The target is an ASCH/PUA domain-containing protein from Bacillales.

Target sequence: MSNQKHELKILPEYFQAVWDRTKTFEIRKNDRSFSVGDTLVLKEWTASEGYTGSAIVLNVTYLFDDLAFLKEGYVILGLSDYISREGLGDEN

Starting antibody Fv, with each chain numbered sequentially: VH: QVQLKESGPGLVAPSQSLSITCTVSGFSLKDYKVHWVRQPPGKGLEWLGVIWQRGKKYYNSALMSRLSINRDNSKSQVFLKLNSLQTDDTAIYYCARGDDGVVFYLAYWGQGTLVTVSA VL: DIQMTQSPASLSASVGETVTITCRASENIRMNLAWYQHKQGKSPQLLVYNANWLAEGVPSRFSGSGSGTQFSLKINSLQPEDFGSYYCQHSERGRLTFGGGTKLEIK

Structure prediction before any mutation:
Amino acid sequence: MSNQKHELKILPEYFQAVWDRTKTFEIRKNDRSFSVGDTLVLKEWTASEGYTGSAIVLNVTYLFDDLAFLKEGYVILGLSDYISREGLGDEN
Amino acid sequence: QVQLKESGPGLVAPSQSLSITCTVSGFSLKDYKVHWVRQPPGKGLEWLGVIWQRGKKYYNSALMSRLSINRDNSKSQVFLKLNSLQTDDTAIYYCARGDDGVVFYLAYWGQGTLVTVSA
Amino acid sequence: DIQMTQSPASLSASVGETVTITCRASENIRMNLAWYQHKQGKSPQLLVYNANWLAEGVPSRFSGSGSGTQFSLKINSLQPEDFGSYYCQHSERGRLTFGGGTKLEIK
Repeated sequence: MSNQKHELKILPEYFQAVWDRTKTFEIRKNDRSFSVGDTLVLKEWTASEGYTGSAIVLNVTYLFDDLAFLKEGYVILGLSDYISREGLGDEN
Repeated sequence: QVQLKESGPGLVAPSQSLSITCTVSGFSLKDYKVHWVRQPPGKGLEWLGVIWQRGKKYYNSALMSRLSINRDNSKSQVFLKLNSLQTDDTAIYYCARGDDGVVFYLAYWGQGTLVTVSA
Repeated sequence: DIQMTQSPASLSASVGETVTITCRASENIRMNLAWYQHKQGKSPQLLVYNANWLAEGVPSRFSGSGSGTQFSLKINSLQPEDFGSYYCQHSERGRLTFGGGTKLEIK
């Protein structure tokens, strides 16, 4: 299994969905050579203010890149449950 | 080259206030949380508090009534203030920052500044 | 609040020995744990993060292991420069919790 680490920016809406496990995948341009078993560090970020400081660390459990369904150069990454995370609490 | 440097008063009398400035360089302060940690003589590391990128603050609950942390991103500075000093506030005080890839842990530390609280 | 209990509090060992320091969390923290070295007169140095990821520039004789509530730092082939104090640390909601520390003294 691969064990590369990838730091990825994620917008707050999607960050919260991954945090809550309502979103268990990411769609990305495969400019990082993603593989099953890799670690993702999803860092919450906005264009206007940059990184918020919140992040989720988890693994890629599945990689889907079938051109019958996806634009060339894109992949769907299945995500594990978090292995570590930090974010602001309910007091946003 | 990421650097943090604490500047404090050295010696302070009991009941007065401590002010320490953390001046940073080699990175844009606005993008990072900054933590304060101290070590009293002969004791372990004690987390004091953090100021997040957008200004949210969390403090060690034992100290929160006396402690404030502020930041000035335009000056690349973070400030620690501790009021009503007692002799057991004597410690080396550090400011510290996480790494770009992992925001939970303190990869970069200042040199530390000794503050002695004594009559 | 999560408590981090470190053991042993102190330890003596000879150069070339292998030592293990442990850290226990009062509840499941998954892999959200780091280890630091703090030598007298120096700033603390991050050794390990996410329980078992070696920090940049740290010698491979250091390794971390564990998950959930039980964690270990192992130092293989102990060197003279390894004496000092070691701390585990957990982070939750922006708050850091350090273990009580382990003082490693070289015989």

All structures and binding effects here come from computation, not from measurement.

## Variant 1: heavy W52I and light G94R

Do heavy W52I and light G94R leave binding unchanged? Yes, predicted binding is about the same, so the starting design remains the reference for comparison.

In CDR-H2, tryptophan lies against target G53, E86, G87 and L88, whereas isoleucine only grazes target T52. The new CDR-L3 arginine keeps the backbone hydrogen bond to target E86, rests against E86 and L88, and bonds to S54 and the G87 backbone. Its gains may offset the lost ring, though neither edit is tested alone.

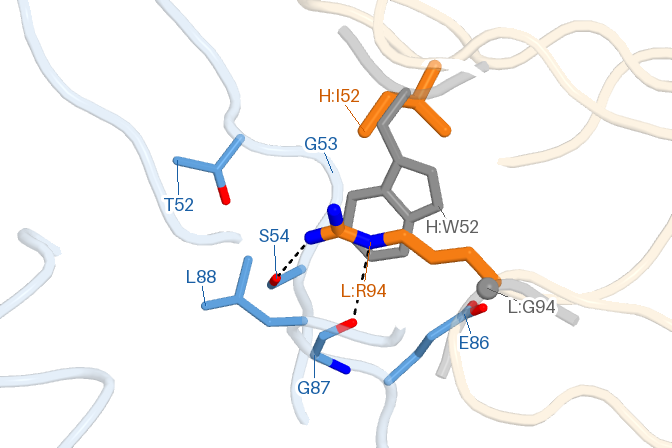
Heavy W52I and light G94R near target G53, S54 and E86 to L88, with old side chains gray, new ones orange and target residues blue. Dashes in these pictures mark polar contacts in a single prediction; the text follows the consensus of the predictions, so the two can differ.

## Variant 2: heavy Q53N

In short, what is the expected effect of heavy Q53N? It is expected to enhance binding, and this variant becomes the reference.

Glutamine at this CDR-H2 position only skims target Y51, T52 and G53. Asparagine hydrogen-bonds to the Y51 backbone and settles against T52, probably because the shorter side chain places its amide better. Light R93 also gains a bond to the target D90 backbone.

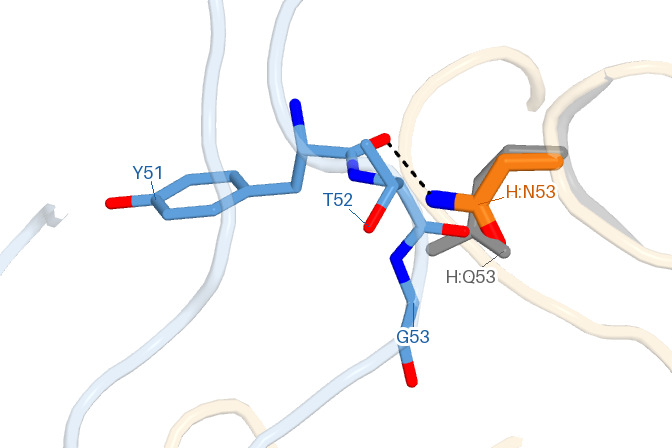
Heavy Q53N beside target Y51, T52 and G53.

## Variant 3: light S91R and R93E

What happens if light S91R and R93E are introduced? Predicted binding stays put, as does the reference.

In CDR-L3, S91R replaces a hydrogen bond to target E86 with a salt bridge and adds a bond to the R85 backbone. R93E gives up contacts with target D90 and N92 and hardly reaches E91. Light M31 also loses its backbone bond to target I83. The gains and losses may cancel.

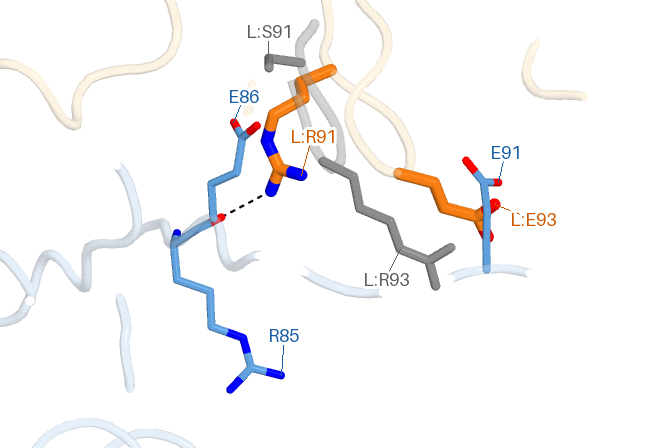
Light S91R and R93E near target R85, E86 and E91, with the old binder overlaid on the new pose.

## Variant 4: heavy Y58I

Is heavy Y58I a good or bad idea? Neither, really: modelled binding holds steady, and the edit is not kept.

The CDR-H2 tyrosine rests on target L88, which isoleucine only brushes, and light R93 loses its contacts with target D90. Neither interaction seems essential in this setting.

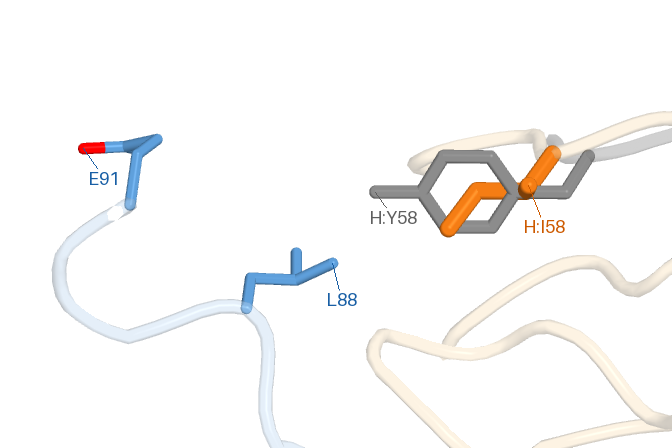
Heavy Y58I near target L88 and E91.

## Variant 5: heavy W52Y

Should we expect heavy W52Y to leave binding intact or change it? Expect a change for the worse, so the reference keeps tryptophan.

Tyrosine still lies against target G53 and L88, but exchanges packing with E86 and G87 for hydrogen bonds. These may repay little, since polar groups must shed water to form them. The broad indole ring seems the better fit, consistent with the possibility that light R94 covers for its absence in variant 1.

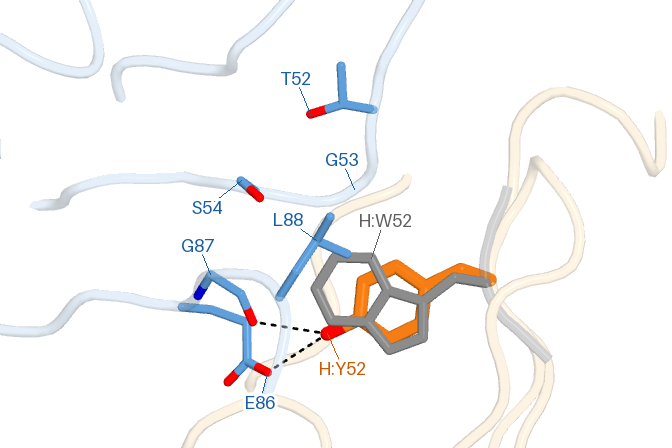
Heavy W52Y among target T52 to S54 and E86 to L88.

## Variant 6: light R30Y

Good or bad for binding: light R30Y? Bad, by prediction, and the edit is dropped.

This CDR-L1 arginine forms a salt bridge with target D81, bonds to the Y82 backbone and leans on Y82. Tyrosine preserves the packing and finds a hydrogen bond to target R21, but that apparently cannot replace the charge pairing and backbone bond.

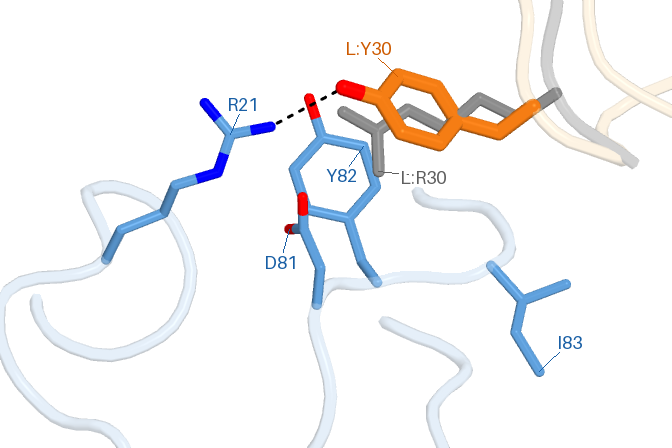
Light R30Y near target R21, D81, Y82 and I83.

## Variant 7: heavy R54P

Does heavy R54P leave binding unchanged? No, computed binding goes down, and the reference stands.

The CDR-H2 arginine lies along target E49 and T52 and pairs with the charge of E49. Proline makes no lasting contact, and neighbouring heavy W52 and N53 lose some packing. Besides removing the salt bridge, its constrained backbone may distort the loop.

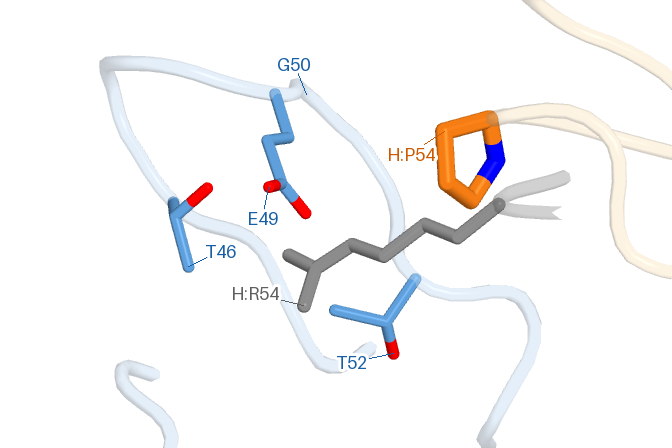
Heavy R54P near target T46, E49, G50 and T52.

## Variant 8: heavy V103L and light E92R

Briefly, what should heavy V103L and light E92R do to binding? They are expected to have essentially no effect, and neither is carried forward.

In CDR-H3, valine has no stable target contact, while the longer leucine reaches target V41 and A55. Light position 92 stays at the fringe of target E86 with either charge. The added hydrophobic contact brings no evident benefit in this pairing.

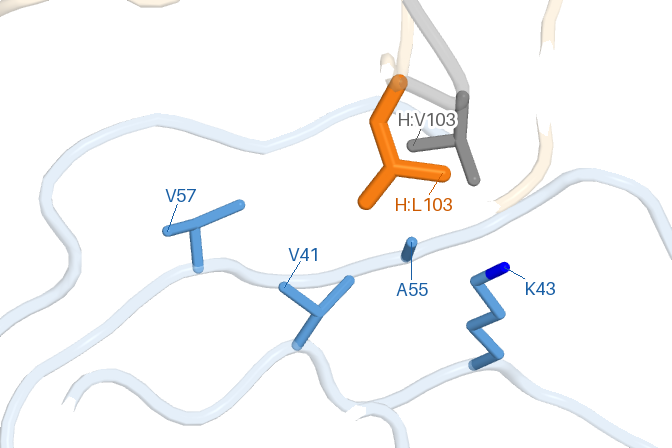
Heavy V103L near target V41, K43, A55 and V57.

## Variant 9: heavy K33N

What happens to binding with heavy K33N? It is predicted to decrease, so lysine stays.

The CDR-H1 lysine hydrogen-bonds to the backbone of target G53. Asparagine, uncharged and probably too short to span the gap, holds no consistent contact. Heavy W52 also loses its packing against target E86, and new contacts from heavy V103 to target G53 and E86 do not appear to compensate.

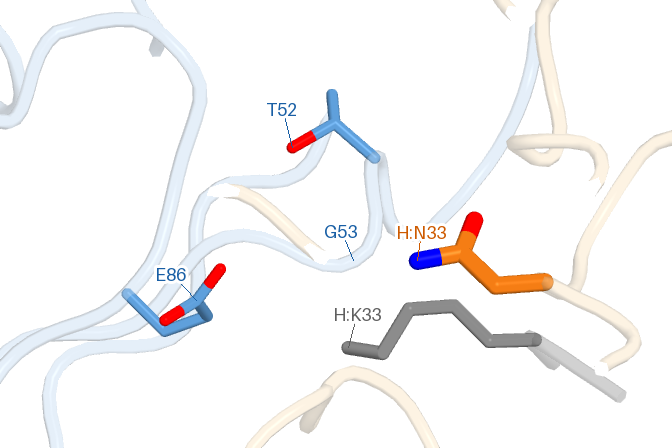
Heavy K33N near target T52, G53 and E86.

## Variant 10: light R30I

Light R30I: good idea or bad? A bad idea, as predicted binding drops, and arginine is retained.

Isoleucine still touches target Y82, but cannot bond to its backbone or form the D81 salt bridge. Heavy D100 also loses its backbone bond to target K43. Since tyrosine and isoleucine both keep the packing and both fare worse, arginine's polar interactions are probably what matter.

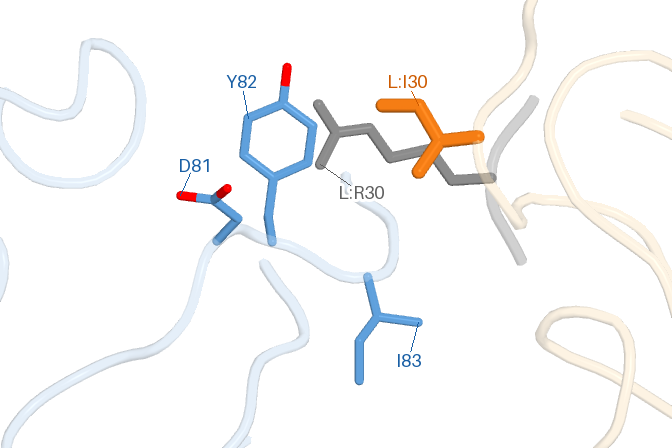
Light R30I beside target D81, Y82 and I83.

## Variant 11: heavy D31Y

Will heavy D31Y leave binding intact, or change it? The prediction is a change for the worse, and the reference holds.

Both residues at this CDR-H1 position make only glancing contact around target E49 and Y51, so local contacts do not explain the result. Farther away, heavy F104 loses contact with target S84, and light R93 with target D90, which may reflect a shifted pose.

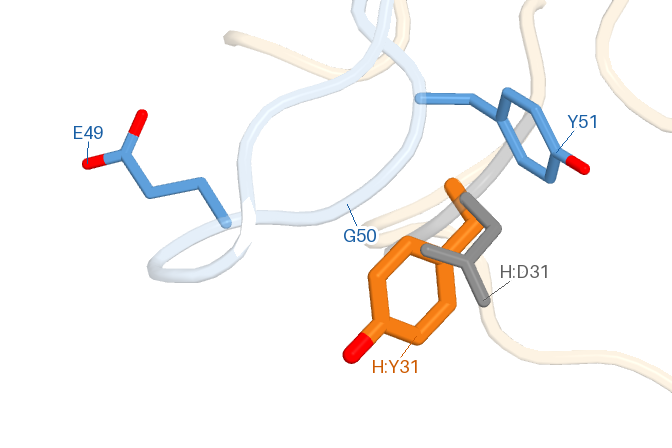
Heavy D31Y near target E49, G50 and Y51.

## Variant 12: heavy V103P

Is heavy V103P good or bad for binding? Good, with a large predicted gain, and this variant is the new reference.

Where valine has no settled contact, proline sits against target A55, and adjacent heavy V102 now meets target V41 and V57. Leucine also reaches A55 in variant 8 without a gain, so that contact alone is an unlikely explanation. Proline may hold CDR-H3 in a shape that suits this hydrophobic face of the target's strands.

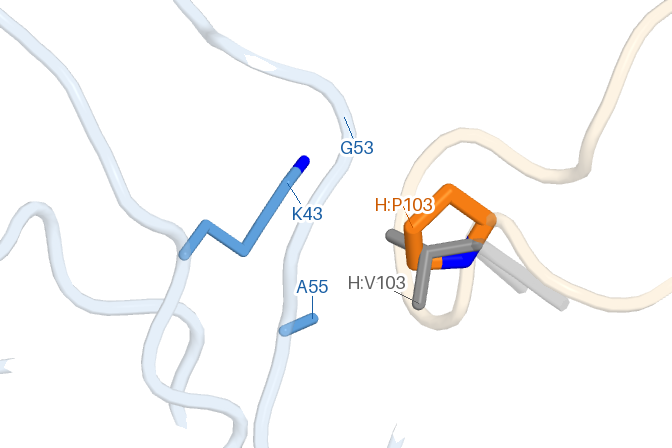
Heavy V103P near target K43, G53 and A55.

## Variant 13: heavy P103N

Is binding unchanged by heavy P103N? No, modelled binding falls, so proline remains.

Asparagine gives up the packing with target A55 and scarcely reaches G53 and E86. Heavy K33 loses its bond to target G53, and heavy W52 its packing with target G53 and E86. A more flexible, polar residue here seems to unsettle the neighbouring loops too.

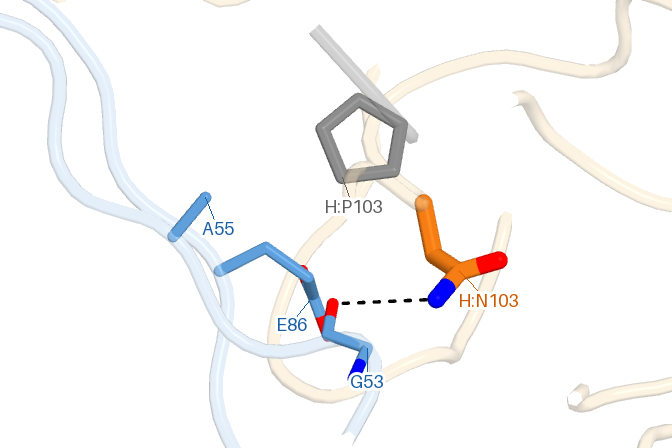
Heavy P103N near target G53, A55 and E86.

## Variant 14: heavy N53D

What is the expected effect of heavy N53D? It is expected to diminish binding greatly, and asparagine is kept.

Aspartate is nearly the same size, yet loses both the bond to the target Y51 backbone and the packing against T52. Its side chain cannot donate a hydrogen bond, and its charge may be unwelcome near target E49. Taken with the starting glutamine, this suggests a need for both an amide and a short reach.

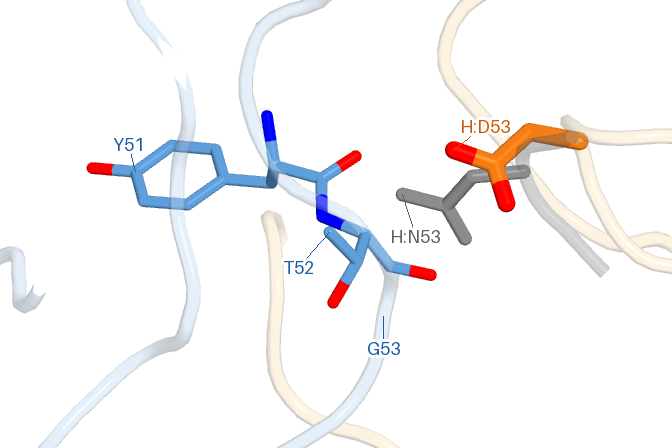
Heavy N53D beside target Y51, T52 and G53.

## Variant 15: light S91N

If light S91N goes in, what happens to binding? It stays about level in the prediction, and the reference is unchanged.

Serine's hydrogen bond to target E86 disappears, leaving asparagine in marginal contact with R85 and E86. Light N32 gains a bond to the target R85 backbone. Either that compensates, or the serine's bond contributes little.

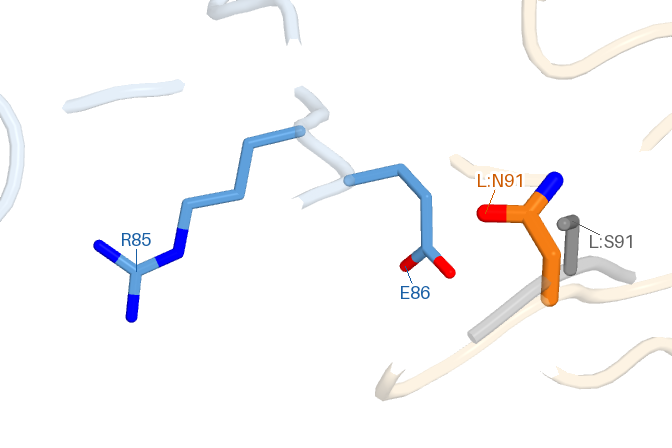
Light S91N near target R85 and E86.

## Variant 16: heavy D31S and light R93G

Heavy D31S with light R93G: good idea or bad? A good idea, as predicted affinity rises, and both edits join the reference.

Heavy position 31 goes from faint contact to none that persists. Light R93G surrenders a salt bridge with target D90, but the glycine backbone bonds to target E86 and the G89 backbone. Heavy Y58 also engages target G89, while light S91 loses its bond to target E86. Glycine may let CDR-L3 fit closer, and removing heavy D31 may ease repulsion from target E49, but the two effects cannot be separated.

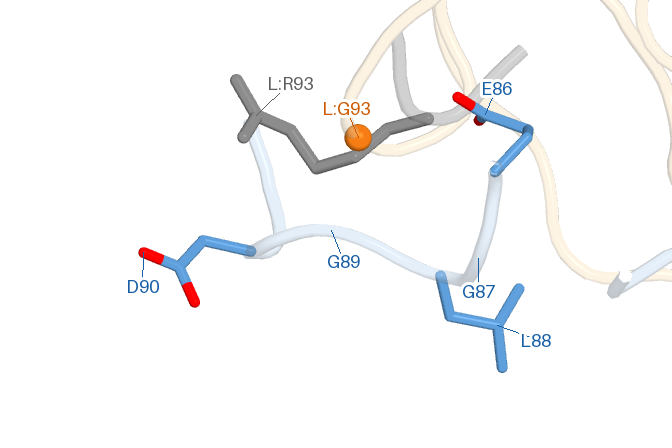
Light R93G alongside target E86 to D90.

## What the predictions favor

The best design overall is variant 16, which carries heavy D31S, Q53N and V103P with light R93G. It is predicted to bind far better than the start, with a confidently modelled interface.

Final sequence: VH: QVQLKESGPGLVAPSQSLSITCTVSGFSLKSYKVHWVRQPPGKGLEWLGVIWNRGKKYYNSALMSRLSINRDNSKSQVFLKLNSLQTDDTAIYYCARGDDGVPFYLAYWGQGTLVTVSA VL: DIQMTQSPASLSASVGETVTITCRASENIRMNLAWYQHKQGKSPQLLVYNANWLAEGVPSRFSGSGSGTQFSLKINSLQPEDFGSYYCQHSEGGRLTFGGGTKLEIK

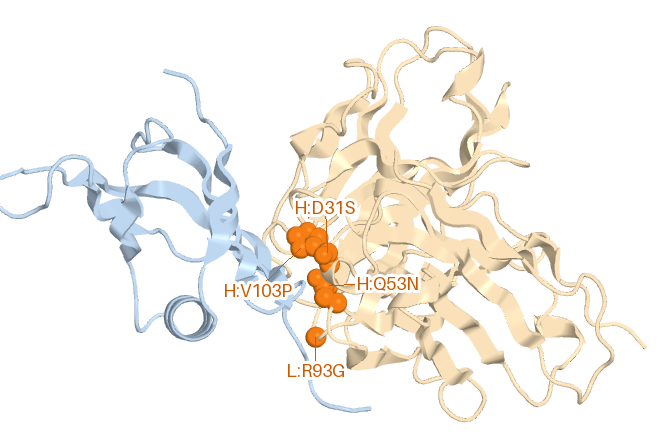
The whole final complex, with the target pale blue, the binder pale orange and side chains that differ from the start as orange spheres.

Along target E49 to G53, the predictions favor well-placed hydrogen-bond donors: lysine at heavy 33 and asparagine at heavy 53 for the target backbone, and arginine at heavy 54 for E49. Target D81 and Y82 likewise suit arginine at light 30.

The hydrophobic patch at target V41, A55 and V57 is met by heavy V102, P103 and F104, with proline the best residue tried at 103. Target E86 to G89 appears to favor a broad tryptophan ring at heavy 52 and backbone bonds from CDR-L3, where glycine at light 93 is supported only together with serine at heavy 31. Heavy 58 and light 91 tolerate the replacements tried.

The predictions argue against aspartate at heavy 53 above all, and also against tyrosine at heavy 31 or 52, asparagine at heavy 33 or 103, proline at heavy 54, and uncharged replacements at light 30. Loop fit and hydrogen bonding to the target's backbone seem to matter more than added bulk.